Mutating a minibinder against a DUF1902 protein

The starting design is a helical minibinder of 91 residues that lays its first helix along its target, a DUF1902 domain-containing protein from Vibrionales. All structures and effects on binding here are computed, and none has been measured.

Target sequence: MQHNENTMYAYVYKGQNGTDNTLIATIGNQEKPLVSNCLDEIKNMSNLAIDLAAQHNLRVKLVKYQKEQEIDFGMFFK

Starting binder sequence: SELELRRRYYRLLATLALIVFAKLDGEKPEEYFEEFKKALAEFSVGEEKKREIVEIAERIVRDPDLSEEEIMEAERRIVELLQEVVAEEAQ

This is the structural model for those sequences.
């Protein structure tokens, strides 16, 4: 019942190039992408995503990504 | 206003997505389902369609035997009905 470490959820919109762009909110002086591996955090971001979608007339989706491959750069083993 | 209607529609889509992903990932969708029902109730039209939407959403939440394909098909049907409710409300 824990959030899956191999899963990431993101609010995205379709850019002019047809590619998905992660929706980014400005909070204070920092830009924060609306992504999380936890659905409750995604729920807590929903107002930001909705406001951005409505204000800018964006076609927004919530997308689930699954880790498919990884390459481990290793650890310092000394 | 048109902006407010768009925001309500997006809220429905967001909570529906939370239901679907919770179900697909083996998490508890019930809180998201309650939020979805509250958001849907704000619409003053389309009562028959709203009932059908809730029935389909409830099936997603409660039926343990739905395949991923069946869940996604149910989600698409809900979106079709939601678009009709929103269009009716805009009139």

The early turns of binder helix 1 cover target Ile50, Ala53 and Ala54. Farther along, binder Leu18 meets target Ile42 and Lys43, and binder Phe21 reaches target Tyr9, Leu39 and Leu62. Binder helix 2 adds contacts with target Asp40 and Lys43. Each step mutates the baseline, the best design so far, and is compared with it.

Can binder Glu35 be changed to Ala without losing binding?

Prediction: No, binding likely drops, and the baseline stays. Glu35, in helix 2, only grazes target Lys43, yet the variant has no reliable bound position. A negative charge near that lysine may help more than the faint contact suggests.

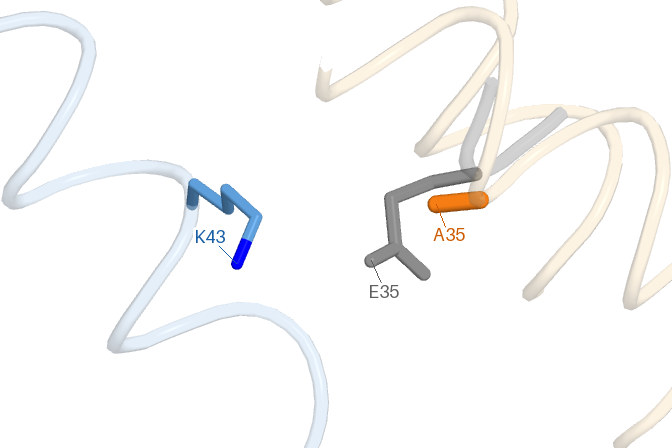
Binder Glu35 to Ala near target Lys43, with the old side chain gray, the new one orange and target residues blue. These views use one predicted model apiece and draw its polar contacts as dashes; the text goes by what most predictions agree on, which may be fewer bonds.

Do binder Leu3 to Phe and Leu18 to Lys together reduce binding?

Prediction: Yes, sharply, and neither is kept. In the baseline, Leu3 rests on target Ala54 and Leu18 on target Ile42 and Lys43; the variant cannot be placed with confidence. Lys18 would put a positive charge beside target Lys43, a plausible penalty, though either mutation could be responsible.

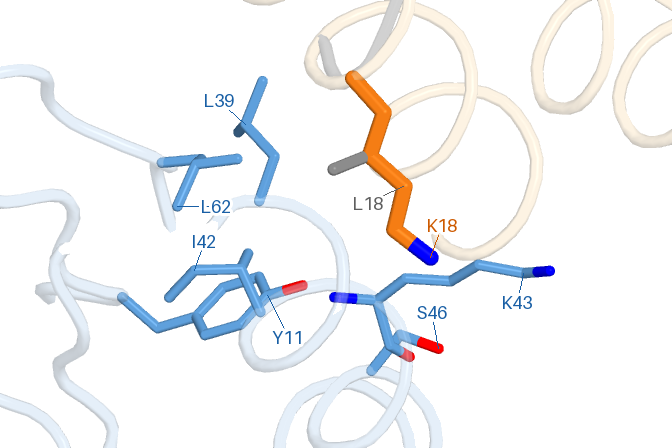
Binder Leu18 to Lys, overlaid on the baseline's pose, near target Ile42 and Lys43.

How does the variant with binder Arg11 to Phe and Leu18 to Tyr compare in affinity?

Prediction: It falls far short of the baseline and is dropped. Arg11 lies against target Ile50 and hydrogen-bonds to target Asn47, a bond Phe cannot make. Tyr may also be too bulky for the place Leu18 fills. With no dependable model of the complex, these remain inferences.

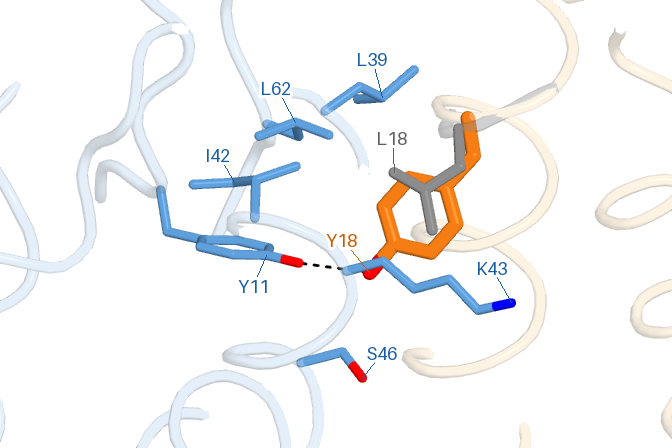
Binder Leu18 to Tyr among target Leu39, Ile42, Lys43 and Leu62.

In which direction do binder Tyr10 to Pro and Phe21 to His push binding?

Prediction: Downward, so the baseline stands. Tyr10 covers target Ile50, Ala53 and Ala54 and hydrogen-bonds to the backbone of target Leu58, while Phe21 sits on the patch around target Leu62. The variant's placement is uncertain. Proline tends to disrupt helices, making it a suspect, but His21 is not tested alone.

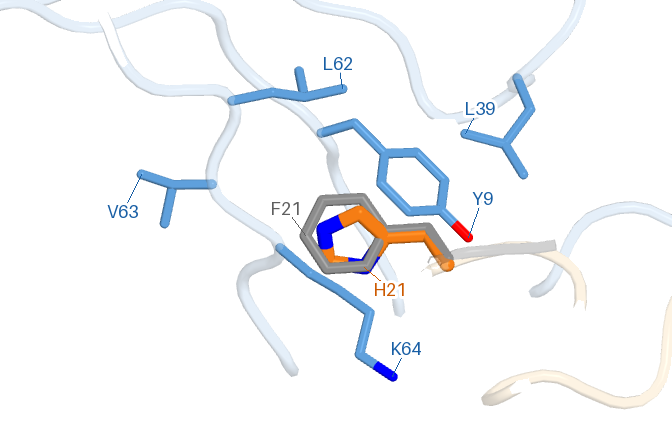
Binder Phe21 to His, overlaid on the baseline's pose, near target Tyr9, Leu39 and Leu62.

Do binder Thr15 to Phe and Glu27 to Gln make the binder less effective?

Prediction: No, more effective, and both carry forward. Thr15 in helix 1 has no consistent target contact, whereas Phe15 lies against target Lys43, whose long hydrocarbon stem can suit a ring. In the loop, Glu27 brushes target Gln2, His3, Tyr9 and Leu39, and uncharged Gln27 brushes only Tyr9 and Leu39. The new packing may explain the gain, but the mutations are not separated.

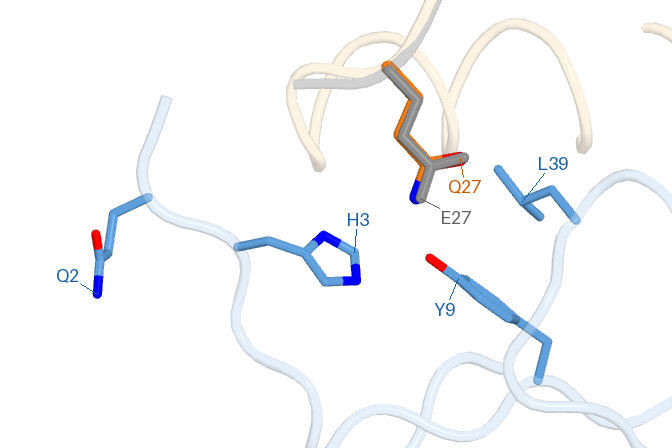
Binder Glu27 to Gln near target Gln2, His3, Tyr9 and Leu39.

Can binder Tyr10 to Lys and Tyr32 to Lys be made without sacrificing binding?

Prediction: No, binding likely drops steeply, and both are discarded. Tyr32 in helix 2 leans on target Leu39 and Lys43 and hydrogen-bonds to target Asp40, while Tyr10 covers the nonpolar patch around target Ala53. No convincing bound arrangement emerges. Flexible, charged lysines probably replace these rings poorly, though each one's share is unknown.

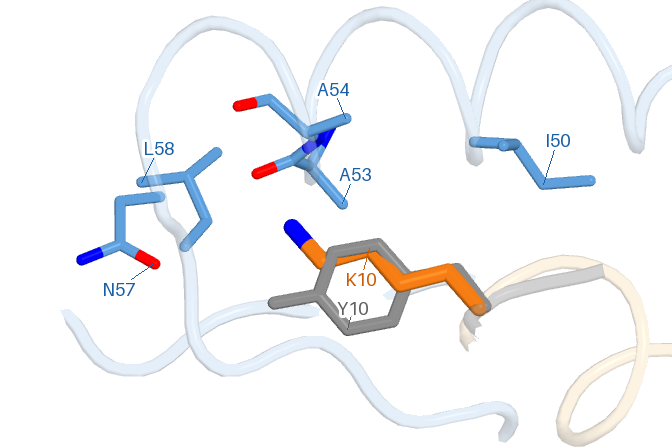
Binder Tyr10 to Lys, overlaid on the baseline's pose, near target Ile50, Ala53 and Ala54.

Does binder Tyr10 to His reduce binding?

Prediction: No, it increases it, and His10 joins the baseline. The smaller ring keeps the contacts with target Ile50, Ala53 and Ala54 but gives up the hydrogen bond to the backbone of target Leu58. Binder Arg11, meanwhile, regains its bond to target Asn47. A compact ring may let the helix settle more favorably.

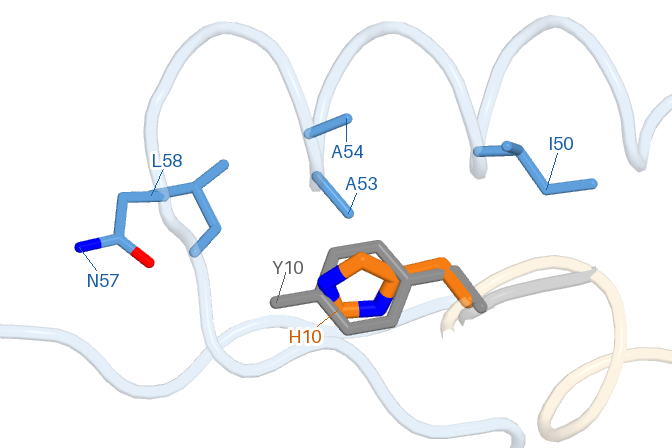
Binder Tyr10 to His beside target Ile50, Ala53, Ala54 and Leu58.

How does affinity compare after binder Phe21 to Ser and Tyr32 to Ser?

Prediction: It falls well below the baseline, which is retained. Both rings touch target Leu39; Phe21 also reaches target Tyr9, Leu62, Val63 and Lys64, and Tyr32 bonds to target Asp40. The variant finds no trustworthy position. Serine is probably too short to span these gaps, though the loss cannot be assigned to one site.

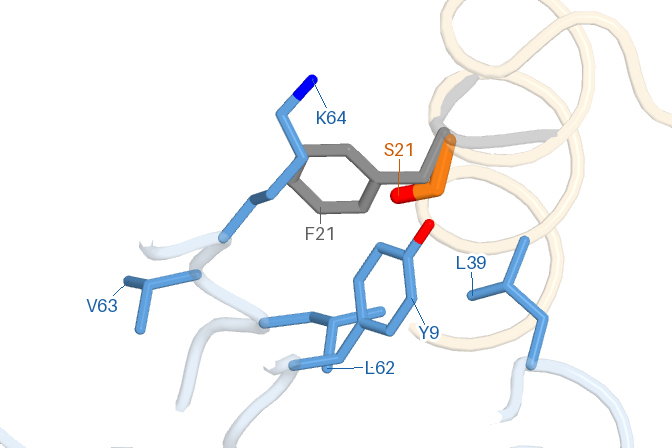
Binder Phe21 to Ser, overlaid on the baseline's pose, near target Tyr9, Leu39 and Leu62.

Which way do binder Ala14 to Val and Leu82 to Ile move binding?

Prediction: Upward, and both are kept. Ala14 in helix 1 scarcely reaches target Tyr11, while Val14 fits against both Tyr11 and Ile50 of the target. Position 82, in helix 4, makes no lasting target contact with either side chain. Filling a nonpolar gap is the likelier explanation, but an indirect effect of Ile82 remains possible.

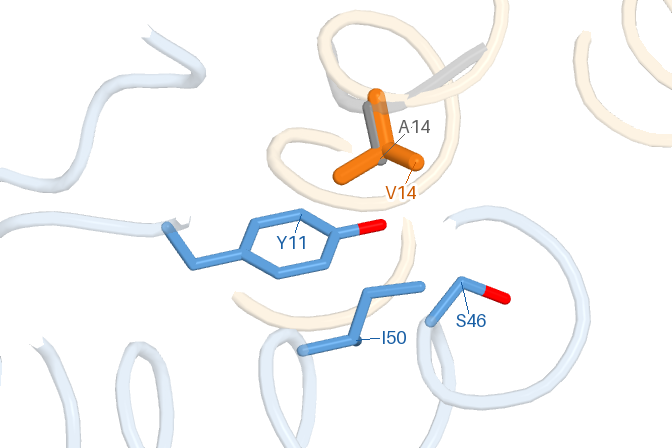
Binder Ala14 to Val beside target Tyr11, Ser46 and Ile50.

Does binder Phe21 to Gln make the binder less effective?

Prediction: No, more effective, so Gln21 carries forward. It retains the contacts with target Tyr9, Leu39, Leu62 and Lys64, losing Val63. Elsewhere, binder Val14 and Phe15 gain target Ser46, and binder His10 shifts from target Ile50 toward Ala54. Binder Leu18 loses target Ile42, and binder Tyr32 loses its bond to the backbone of target Asp40. These mixed changes give no single cause, but the site evidently needs no ring; glutamine may supply enough reach with less bulk.

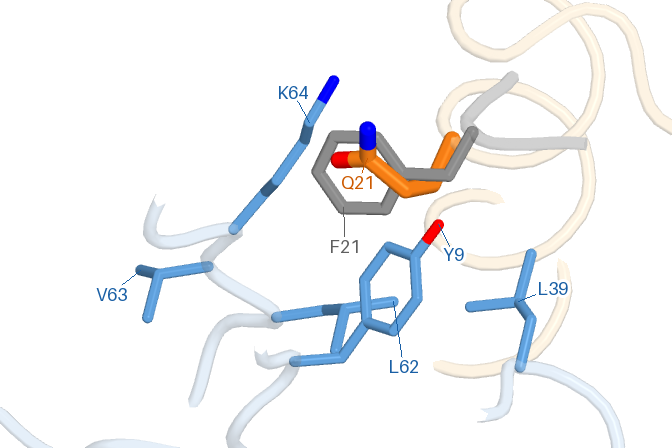
Binder Phe21 to Gln among target Tyr9, Leu39, Leu62, Val63 and Lys64.

Can binder Val14 be changed to Ile without losing binding?

Prediction: Yes, binding should hold about steady, and the baseline keeps Val14. Ile14 still touches target Tyr11 and Ile50, trading Ser46 for Ala49. The extra carbon seems to fit without adding much.

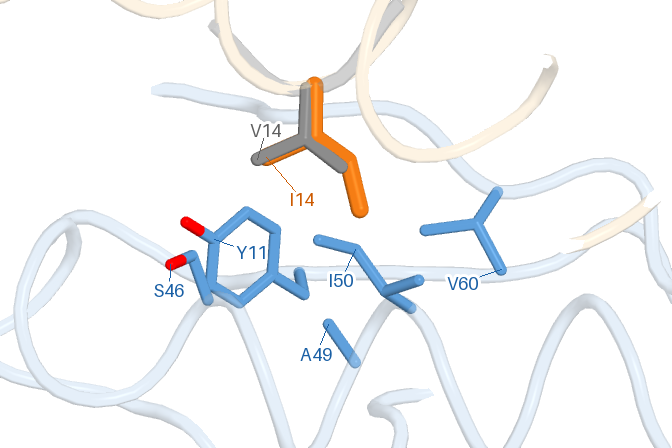
Binder Val14 to Ile near target Tyr11, Ser46, Ala49 and Ile50.

Does binder Ala17 to Val reduce binding?

Prediction: Yes, severely, so Ala17 stays. This helix 1 residue sits directly against target Leu62, and with valine the complex cannot be modelled reliably. There is probably no room for a branched side chain.

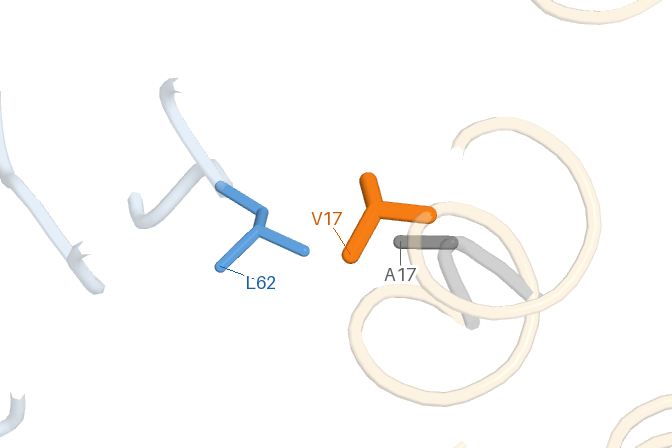
Binder Ala17 to Val next to target Leu62.

How does the variant with binder Gln27 to Phe and Glu31 to Trp compare in affinity?

Prediction: It falls far short, and neither is adopted. By now Gln27 hydrogen-bonds to target Tyr9 and rests on target Leu39, while Glu31 in helix 2 forms a salt bridge with target Lys43, despite the like charge of target Asp40 nearby. The new rings only skim Tyr9, Leu39 and Lys43, and binder Phe15 loses target Lys43 and Ser46. Together, they appear to give up polar pairings without gaining useful packing.

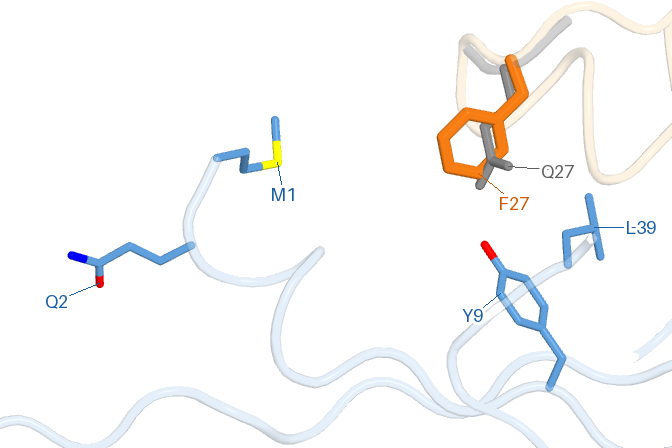
Binder Gln27 to Phe near target Gln2, Tyr9 and Leu39.

In which direction does binder Leu3 to Lys push binding?

Prediction: Downward, so Leu3 remains. Near the start of helix 1, it lies against target Ala54 and Gln55, whereas Lys3 makes only glancing contact with Ala54. Even this edge of the interface seems to benefit from nonpolar cover.

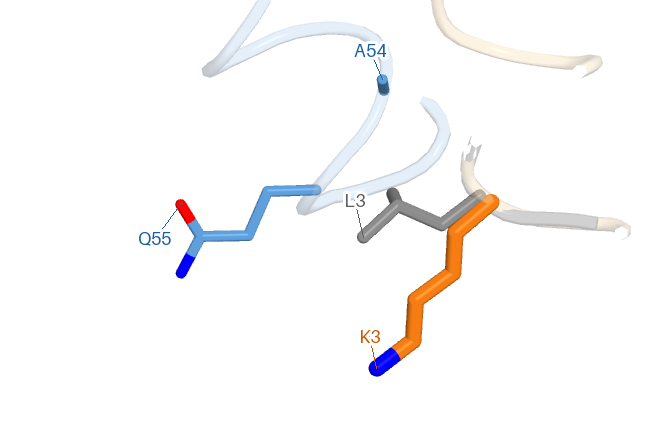
Binder Leu3 to Lys beside target Ala54 and Gln55.

Does binder Arg11 to Asp make the binder less effective?

Prediction: Yes, much less effective, and Arg11 stays. Its long side chain lies against target Ile50, and the Asp variant has no well-defined bound position. Aspartate probably lacks the reach, and its negative charge may be unwelcome near target Asp51.

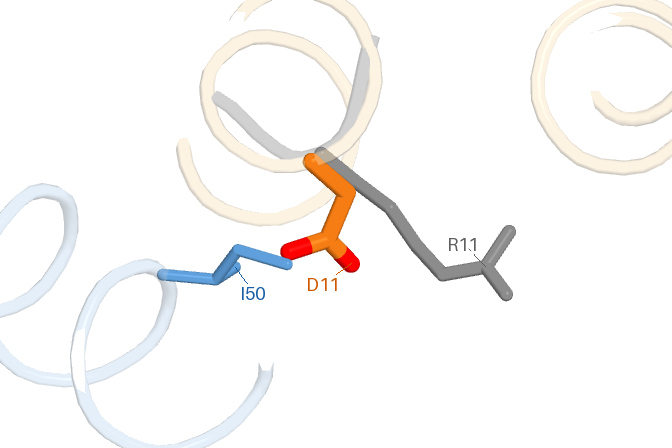
Binder Arg11 to Asp, overlaid on the baseline's pose, near target Ile50.

Can binder Leu18 be changed to His without losing binding?

Prediction: No, binding likely drops a great deal, and Leu18 is retained. Leucine nestles among target Leu39, Lys43 and Leu62. His18 keeps the latter two, trades Leu39 for Ile42 and hydrogen-bonds to target Tyr11. However, binder Val14 loses target Ser46, and binder Phe15 loses target Lys43 and Ser46. The new bond apparently cannot repay the disturbed packing, and the Lys18 and Tyr18 variants are also consistent with a preference for leucine.

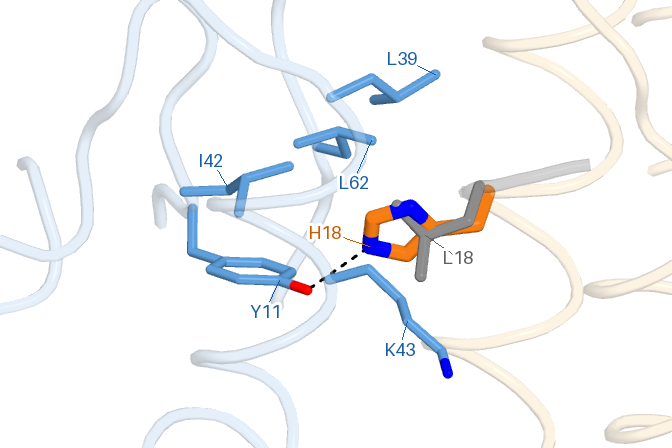
Binder Leu18 to His among target Tyr11, Leu39, Ile42, Lys43 and Leu62.

The best design overall carries Tyr10 to His, Ala14 to Val, Thr15 to Phe, Phe21 to Gln, Glu27 to Gln and Leu82 to Ile. It is predicted to bind far better than the start, with a confidently modelled interface.

Final binder sequence: SELELRRRYHRLLVFLALIVQAKLDGQKPEEYFEEFKKALAEFSVGEEKKREIVEIAERIVRDPDLSEEEIMEAERRIVELIQEVVAEEAQ

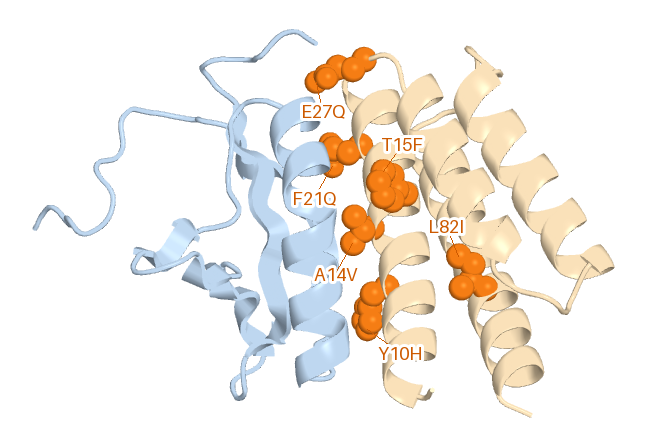
The whole final complex, with the target pale blue, the binder pale orange and side chains that differ from the start as orange spheres.

For this target, the predictions favor a closely fitted binder helix 1. Its core is Val or Ile at 14 against target Tyr11 and Ile50, a small Ala17 against target Leu62, and Leu18 between target Leu39, Lys43 and Leu62. Leu3 and a compact His10 cover target Ala54, a long Arg11 reaches target Ile50, and Gln21 is preferred over Phe near target Tyr9. Phe15 against target Lys43 and Gln27 against target Tyr9 are favored as a pair.

Around this core, the modelled interface keeps salt bridges from binder Arg7, Asp25 and Glu31 to target Asp51, Lys64 and Lys43, respectively, and a hydrogen bond from binder Tyr32 to target Asp40. The predictions argue against added bulk at binder position 17, His at 18, Asp at 11, Lys at 3 and Ala at 35. On the evidence of paired mutations only, they also disfavor Lys or Tyr at 18, Pro or Lys at 10, Ser at 21, Lys or Ser at 32, and large rings at 27 and 31.